# A nanobody against a Cyanophyceae tetratricopeptide repeat protein

The target is a tetratricopeptide repeat protein from Cyanophyceae: MKGKVLTGLGELSQLQNDYETAFSYHTQAIAILEKLGAKCDLAEAYYQLGLTYQETGELAQSQDDFNRAIKLWEQINAPKQMARVRESIKK

The starting nanobody, numbered sequentially rather than by an antibody scheme: QVQLQESGGGLVQAGGSLRLSCAASGNISSLFAVGWYRQAPGKERELVASIYSGGVLNYADSVKGRFTISRDNAKNTVYLQMNSLKPEDTAVYYCAARRRGSPDYSYNPLDFYDYWGQGTQVTVSS

The predicted pose of the binder on its target:
Amino acid sequence: MKGKVLTGLGELSQLQNDYETAFSYHTQAIAILEKLGAKCDLAEAYYQLGLTYQETGELAQSQDDFNRAIKLWEQINAPKQMARVRESIKK
Amino acid sequence: QVQLQESGGGLVQAGGSLRLSCAASGNISSLFAVGWYRQAPGKERELVASIYSGGVLNYADSVKGRFTISRDNAKNTVYLQMNSLKPEDTAVYYCAARRRGSPDYSYNPLDFYDYWGQGTQVTVSS
């Protein structure tokens, strides 16, 4: 699905230090996945956006996006993914 | 709200160096990101370098190893040190900034930035 591919492109862009492109892909992914109601993929998009904010130094926004990812994964009983987010929050 | 003023452009011979300055109104520490873009005639505006509040940097492949972006919080200024200049570096150079807490980004990376300067011309002669 297009939203999941965009999340992957955002992750790749961040690994290449192309942060502006990473933010753009994550924003596009979230917009699509939110309209589709695809909670698991939407949570992943928020998690990856949170990682991008964390690396670039907007920590308040990072926390907000991590919390959105946790809430979504909680709703679908995904404890492994929630643990992954909590590890990223620690550092 | 934030105004950006570029300076330091001019005419320079190939192989030379130039340092661009981007002075921001207000406190530069309130900015999440500052970037330098350039636009040659007939071409689209393209990223040259950006610096984030977390300290990470992004450089276009064409300028890696030649250009250095840096920030001086005391002077409220971001610099672009341009070494080993080539004629293809000829362009108008723009400073752009994004404030902390800015709303959602658009699909276009250029819309990531909230504020843009007026530009400064850099001309590299052979």

All structures and binding effects here are computed, and would need experiments to confirm them.

## The CDR loops and the target's helices

The first variant carries Y107Q in CDR3, where binder Tyr107 rests against target Gln28 and hydrogen-bonds through its backbone to Ser24 and Gln28. It is predicted to bind about as strongly as the starting design, which stays the best so far. Gln107 keeps the backbone bonds without the packing, suggesting that the ring adds little.

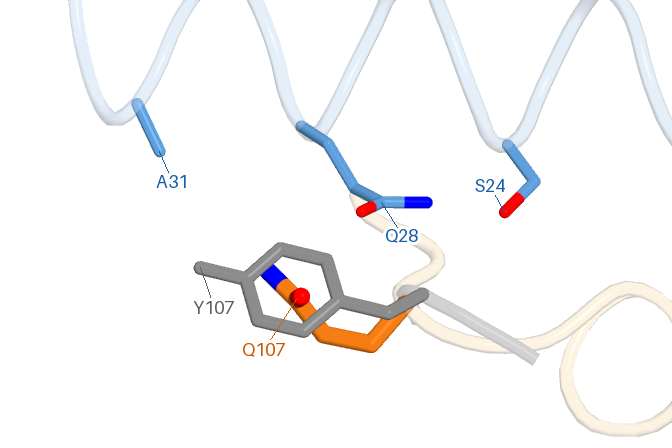
Y107Q, with the old side chain in gray, the new one in orange, and target Ser24, Gln28 and Ala31 in blue. Only one of the repeated predictions is pictured each time, with dashes for its possible hydrogen bonds; the text counts only contacts that most of the models share.

F32D replaces a CDR1 ring that touches target Phe23, Tyr53, Thr56, Gly57 and Glu58. Per the model, it probably lowers affinity sharply. No reliable pose emerges, plausibly because a carboxylate is costly to bury among aromatic rings and beside the acidic Glu58.

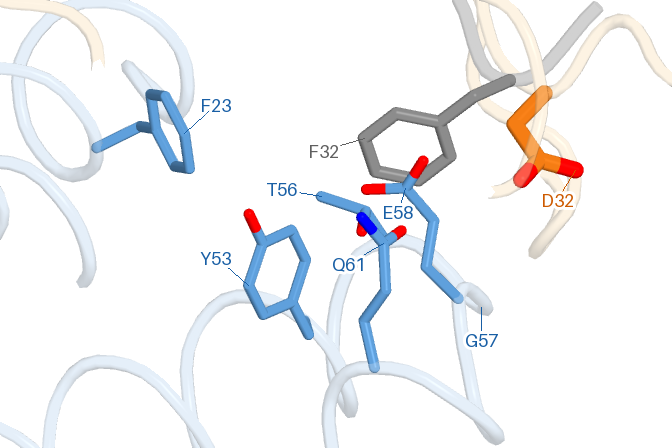
F32D beside target Phe23, Tyr53, Thr56 and Glu58.

Y52L and V56R come together in CDR2. Binder Tyr52 and Val56 both contact target Tyr19 and Thr56, and Tyr52 also touches and hydrogen-bonds to Glu20. The predicted outcome is a greatly destabilized complex. The binder cannot be placed with confidence, and the lost ring, the new charge or both could be responsible.

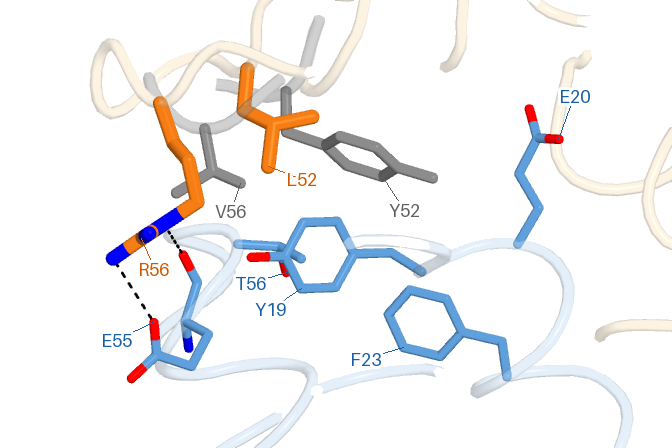
Y52L and V56R near target Tyr19, Glu20 and Thr56.

S50N and S106I change a serine that hydrogen-bonds to target Glu20 and another that only grazes Ser24. Predicted affinity falls relative to the best design so far. Asn50 still bonds to Glu20, while Ile106 meets Phe23 and Ser24 and adds backbone bonds along that helix. However, binder Tyr52 loses its packing against Glu20, Asn58 its bond to Glu20, and Val56 its contact with Thr56. The CDR2 losses may outweigh the CDR3 gains.

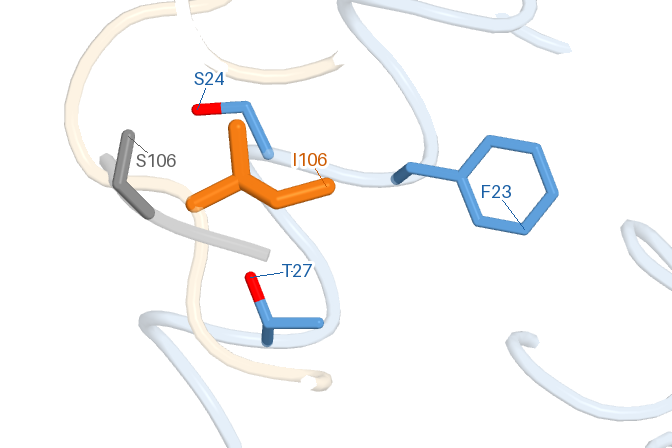
S106I beside target Phe23, Ser24 and Thr27.

G101L adds a side chain to a CDR3 glycine whose backbone hydrogen-bonds to target Glu58. In the model, this variant seems to bind much less strongly than the best design so far. Leu101 reaches target Tyr53, but the backbone bond disappears and CDR2 loses some of its contact with Glu20. The extra bulk probably shifts the binder on the target.

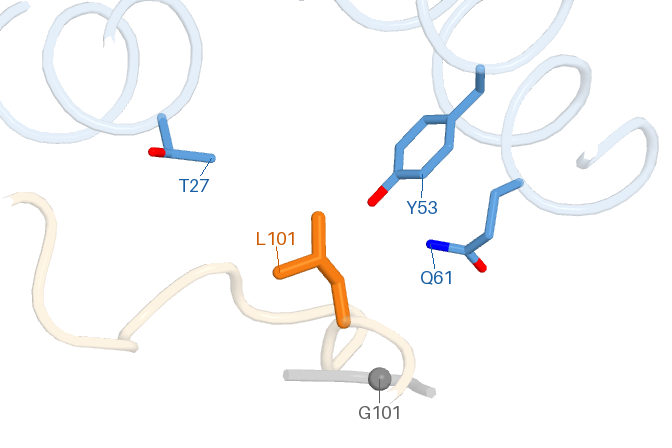
G101L near target Thr27, Tyr53 and Gln61, with the old binder laid onto the new pose.

S50R and Y107M alter binder Ser50, a partner of target Glu20, and Tyr107, which lies against Gln28. The model indicates that they probably reduce affinity greatly, and it finds no dependable pose. Although arginine could pair with glutamate, it may be too long for this site; its effect cannot be separated from the methionine's.

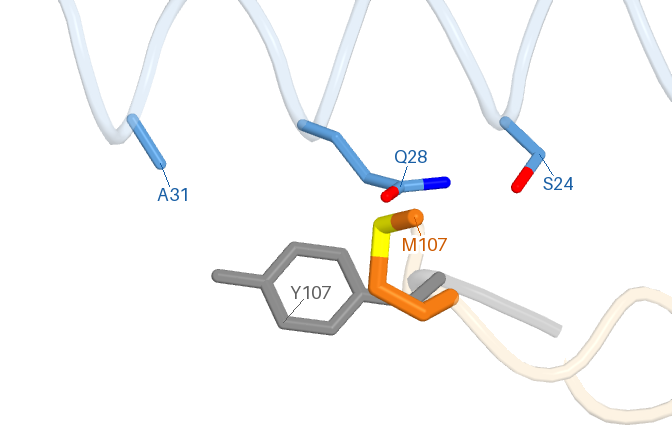
Y107M near target Ser24, Gln28 and Ala31, with the variant laid onto the earlier design's pose.

G54P comes with Y107K. Binder Gly54 makes a backbone-to-backbone hydrogen bond with target Thr56, and Tyr107 sits by Ser24 and Gln28. The computed outcome is a much less stable complex, with no clear binding geometry. Proline restricts the backbone and lacks an amide hydrogen, so it could distort CDR2, though the lysine may also contribute.

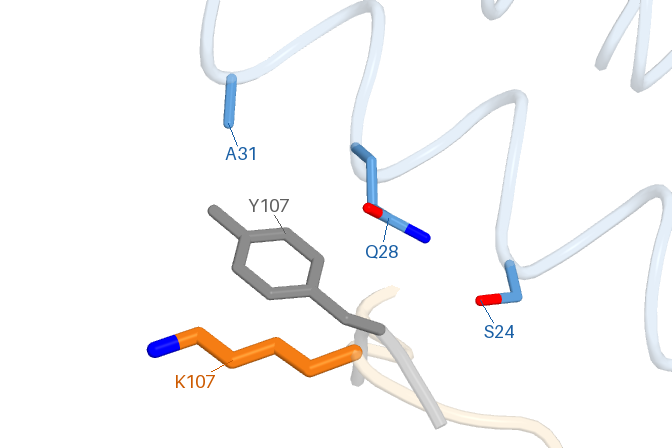
Y107K beside target Ser24, Gln28 and Ala31.

## Around target Glu20, Phe23 and Thr56

F112L replaces a CDR3 ring that lies against target Glu20 and Phe23. Expected affinity falls steeply relative to the best design so far. The pose becomes uncertain, which suggests that leucine, though hydrophobic, cannot stand in for the broad aromatic face.

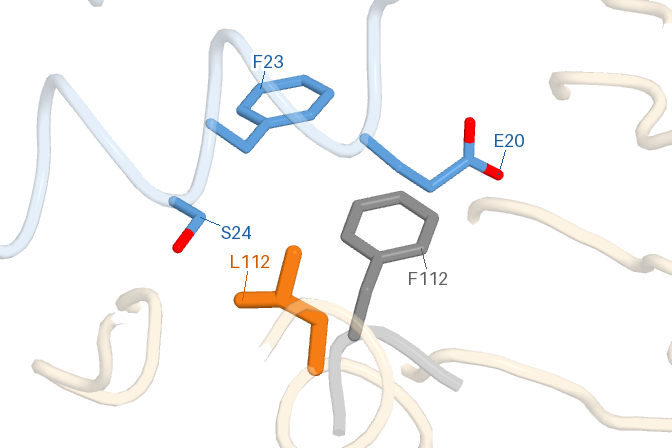
F112L beside target Glu20, Phe23 and Ser24.

Y52S and G54N change the binder ring that covers target Tyr19, Glu20 and Thr56, and the glycine bonded to the Thr56 backbone. By prediction, the variant binds far less strongly than the best design so far. It has no convincing pose. Serine may leave a cavity and asparagine may crowd the turn, but neither is tested alone.

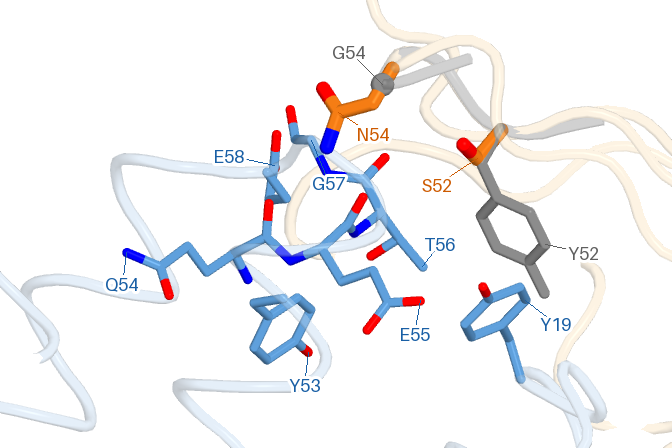
Y52S and G54N near target Tyr19, Thr56 and Gly57, with the variant laid onto the earlier design's pose.

F32L returns to the CDR1 ring that spans target Phe23, Tyr53 and the stretch from Thr56 to Glu58. Per the model, it probably leaves affinity about the same, and it is not carried forward. Leu32 touches only Thr56 and Glu58. Binder Ser53 and Gly101 lose hydrogen bonds, while Val56 gains contact with target Glu55. Taken with F32D, this suggests that position 32 needs nonpolar character more than a ring.

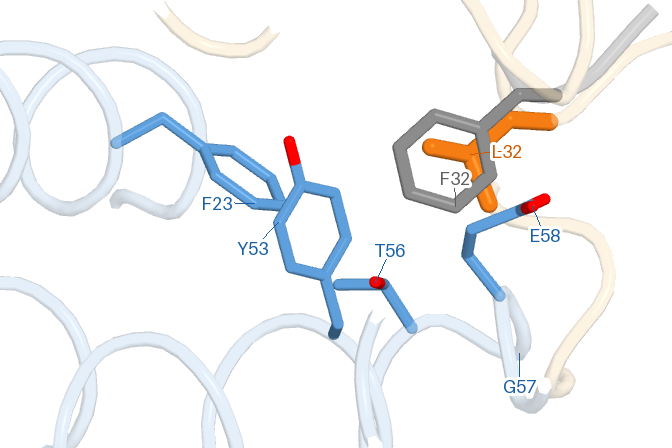
F32L among target Phe23, Tyr53, Thr56 and Glu58.

G54F puts a ring on the CDR2 glycine that bonds to the backbone of target Thr56. The modelled outcome is strong destabilization. Phe54 contacts Tyr19 and Thr56 but gives up the backbone bond. Binder Phe32 also leaves target Phe23 and Tyr53, and Tyr52 leaves Thr56. Glycine probably permits a close approach that larger residues obstruct.

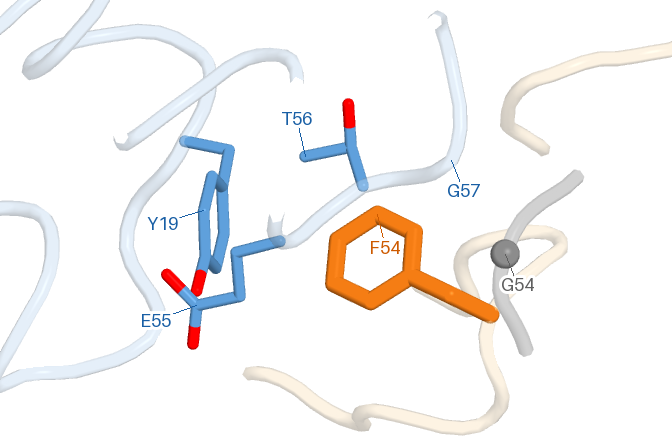
G54F beside target Tyr19, Glu55, Thr56 and Gly57.

S50T adds a methyl group to the binder serine that hydrogen-bonds to target Glu20. Predicted affinity drops far below that of the best design so far. Thr50 keeps the bond, but Tyr52 no longer packs against Glu20, and Val56 shifts from target Thr56 to Glu55. Crowding would fit all the variants with a larger residue here, though these modest contact changes do not fully explain so large a loss.

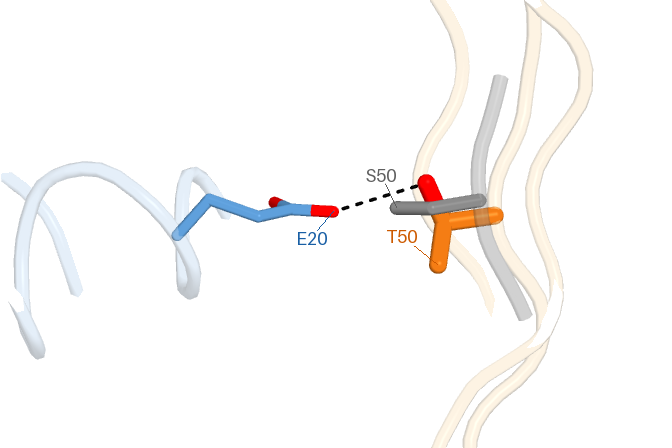
S50T next to target Glu20.

## CDR3 near target Ser24 and CDR2 near target Tyr19

D104Y and Y107R change binder Asp104, which has no lasting target contact, and Tyr107, beside target Ser24 and Gln28. In the model, the variant seems to bind more strongly than the starting design, and it becomes the best so far. Tyr104 lies against target Tyr46, Leu49, Asp65 and Arg68, hydrogen-bonding to Asp65 and Arg68. Arg107 keeps the Ser24 bond and Gln28 packing, but approaches the like charge of target Lys35. The surface buried by Tyr104 is a plausible cause, although neither mutation is isolated.

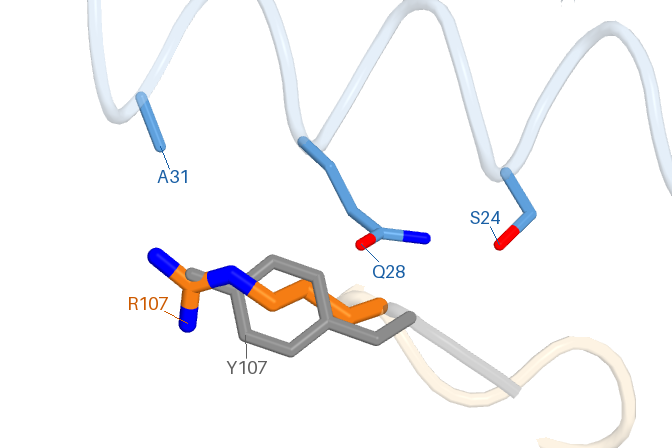
Y107R beside target Ser24, Gln28 and Ala31.

On this new background, Y52F removes the hydroxyl from a binder ring that touches target Tyr19, Glu20, Phe23 and Thr56 and hydrogen-bonds to Glu20. Per the model, it probably boosts affinity, and it joins D104Y and Y107R. Phe52 stays against Tyr19, Glu20 and Thr56 without the hydrogen bond, and binder Ser53 gains a bond to the Thr56 backbone. Glu20 has other partners, so burying the hydroxyl may have cost more than its bond returned.

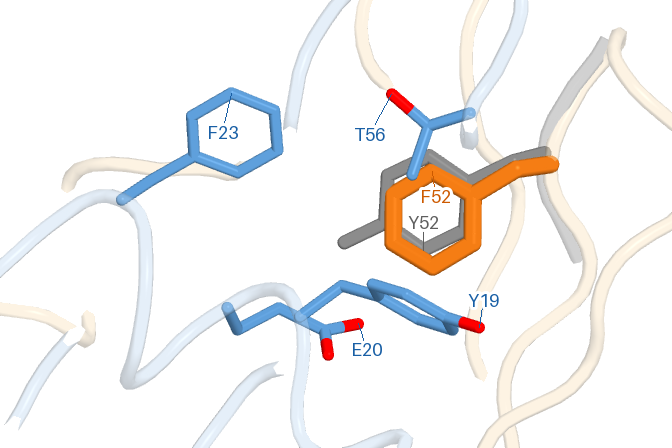
Y52F among target Tyr19, Glu20, Phe23 and Thr56.

G101T and Y104K replace the glycine bonded to target Glu58 and binder Tyr104, which is now modelled on a different patch: target Phe23, Ser24 and Thr27. The predicted outcome is a less stable complex than with the best design so far. Neither new residue holds a steady contact, although binder Tyr105 picks up Thr27. Losing either the backbone bond or the ring could account for the decline.

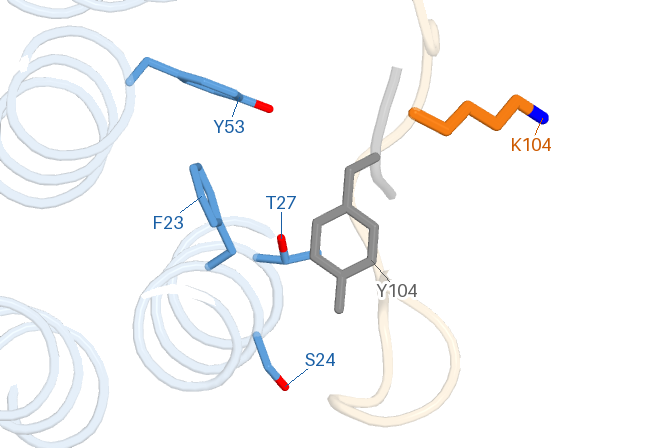
Y104K near target Phe23, Ser24, Thr27 and Tyr53.

F52V puts a small branched side chain in place of the binder ring on target Tyr19, Glu20 and Thr56. Computed affinity falls sharply relative to the best design so far, and no trustworthy pose remains. Together with the leucine and serine variants, this points to a need for an aromatic ring at position 52.

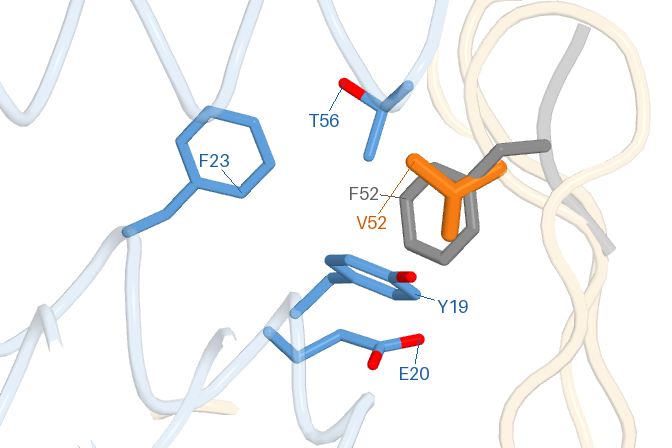
F52V near target Tyr19, Glu20, Phe23 and Thr56, with the variant laid onto the earlier design's pose.

R107G removes the side chain of a binder residue that by now only brushes target Ser24 and Gln28. The variant is predicted to bind more strongly than the best design so far, and the mutation is kept. Gly107 hydrogen-bonds through its backbone to Ser24 and Gln28, as tyrosine and glutamine did. Shedding a long, charged side chain may let the main chain settle back against the helix.

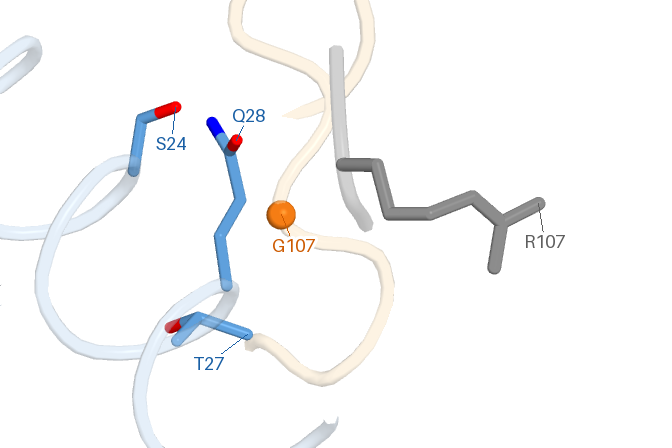
R107G beside target Ser24, Thr27 and Gln28.

V56L lengthens a CDR2 side chain that nestles against target Tyr19, Glu55 and Thr56. According to the model, it probably lowers affinity a great deal. Leu56 retains Tyr19 and Glu55 but loses Thr56, and binder Ser53 loses its bond to the Thr56 backbone. The longer side chain may push CDR2 away from this helix end.

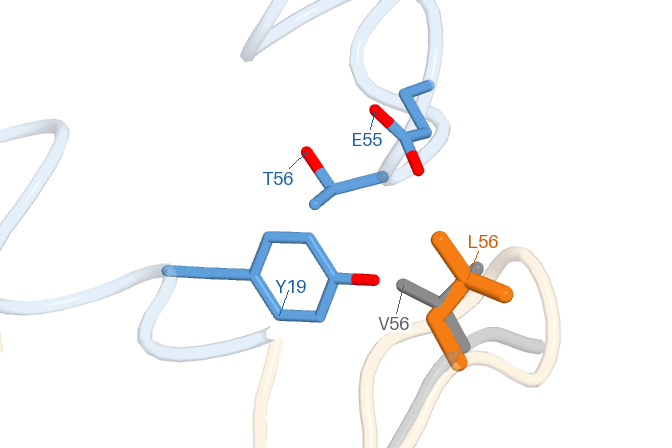
V56L beside target Tyr19, Glu55 and Thr56.

F112V exchanges the CDR3 ring on target Glu20 and Phe23 for valine. The computed outcome is a destabilized complex, so Phe112 stays. Val112 touches the same residues, and binder Pro109 gains contact with Glu20. Like leucine, valine probably fills the space less well than a ring. The contacts do not explain why its penalty is milder, and the two mutations are made on different backgrounds.

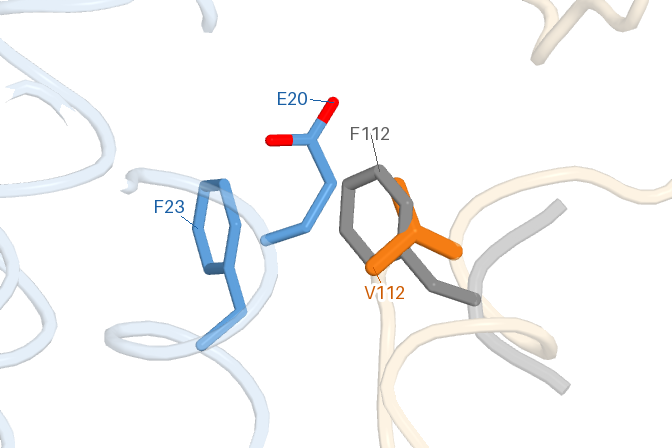
F112V beside target Glu20 and Phe23.

## The whole interface

The best design overall carries Y52F, D104Y and Y107G, the last reached by way of arginine. It is predicted to bind far better than the starting design, and its interface is modelled with confidence.

Final sequence: QVQLQESGGGLVQAGGSLRLSCAASGNISSLFAVGWYRQAPGKERELVASIFSGGVLNYADSVKGRFTISRDNAKNTVYLQMNSLKPEDTAVYYCAARRRGSPYYSGNPLDFYDYWGQGTQVTVSS

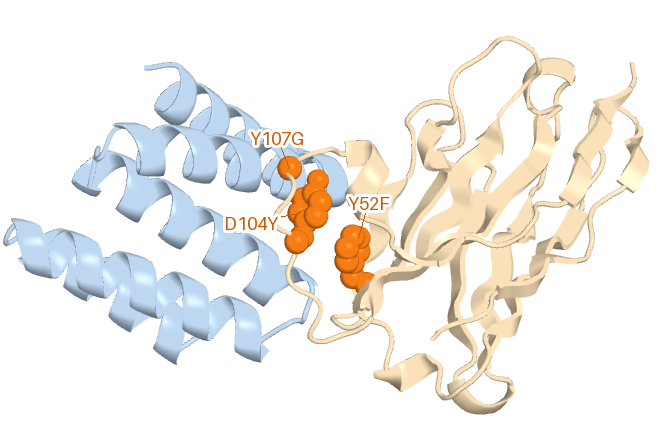
The final complex, with the target in pale blue, the binder in pale orange, and the side chains that differ from the start as orange spheres.

The predictions favor a binder that lays nonpolar side chains across target Tyr19, Glu20, Phe23 and Thr56. Binder positions 52 and 112 do best with phenylalanine, and every variant with a nonaromatic residue at either fares worse. Position 32 accepts phenylalanine or leucine, but not aspartate. Tyrosine at 104 belongs to the favored design, where it meets target Phe23 and Ser24, though its placement varies and its own contribution is untested.

They also favor compact residues where the chains come close. Binder Ser50 joins Asn58 and Tyr113 in hydrogen-bonding to target Glu20, and Val56 fits against Tyr19, Glu55 and Thr56. Glycines at 54, 101 and 107 bond through their backbones to target Thr56, to Glu58, and to Ser24 and Gln28, respectively. Binder Ser53 and Arg100 bond to the target backbone around Gly57, and Arg100 forms a salt bridge with Glu58, but neither position is varied.

By these predictions, the changes to avoid are added bulk at binder positions 50, 54, 56 and 101, a negative charge at 32, and loss of the rings at 52 and 112. New contacts tend not to pay when they loosen the fit of CDR2 around target Glu20 and Thr56.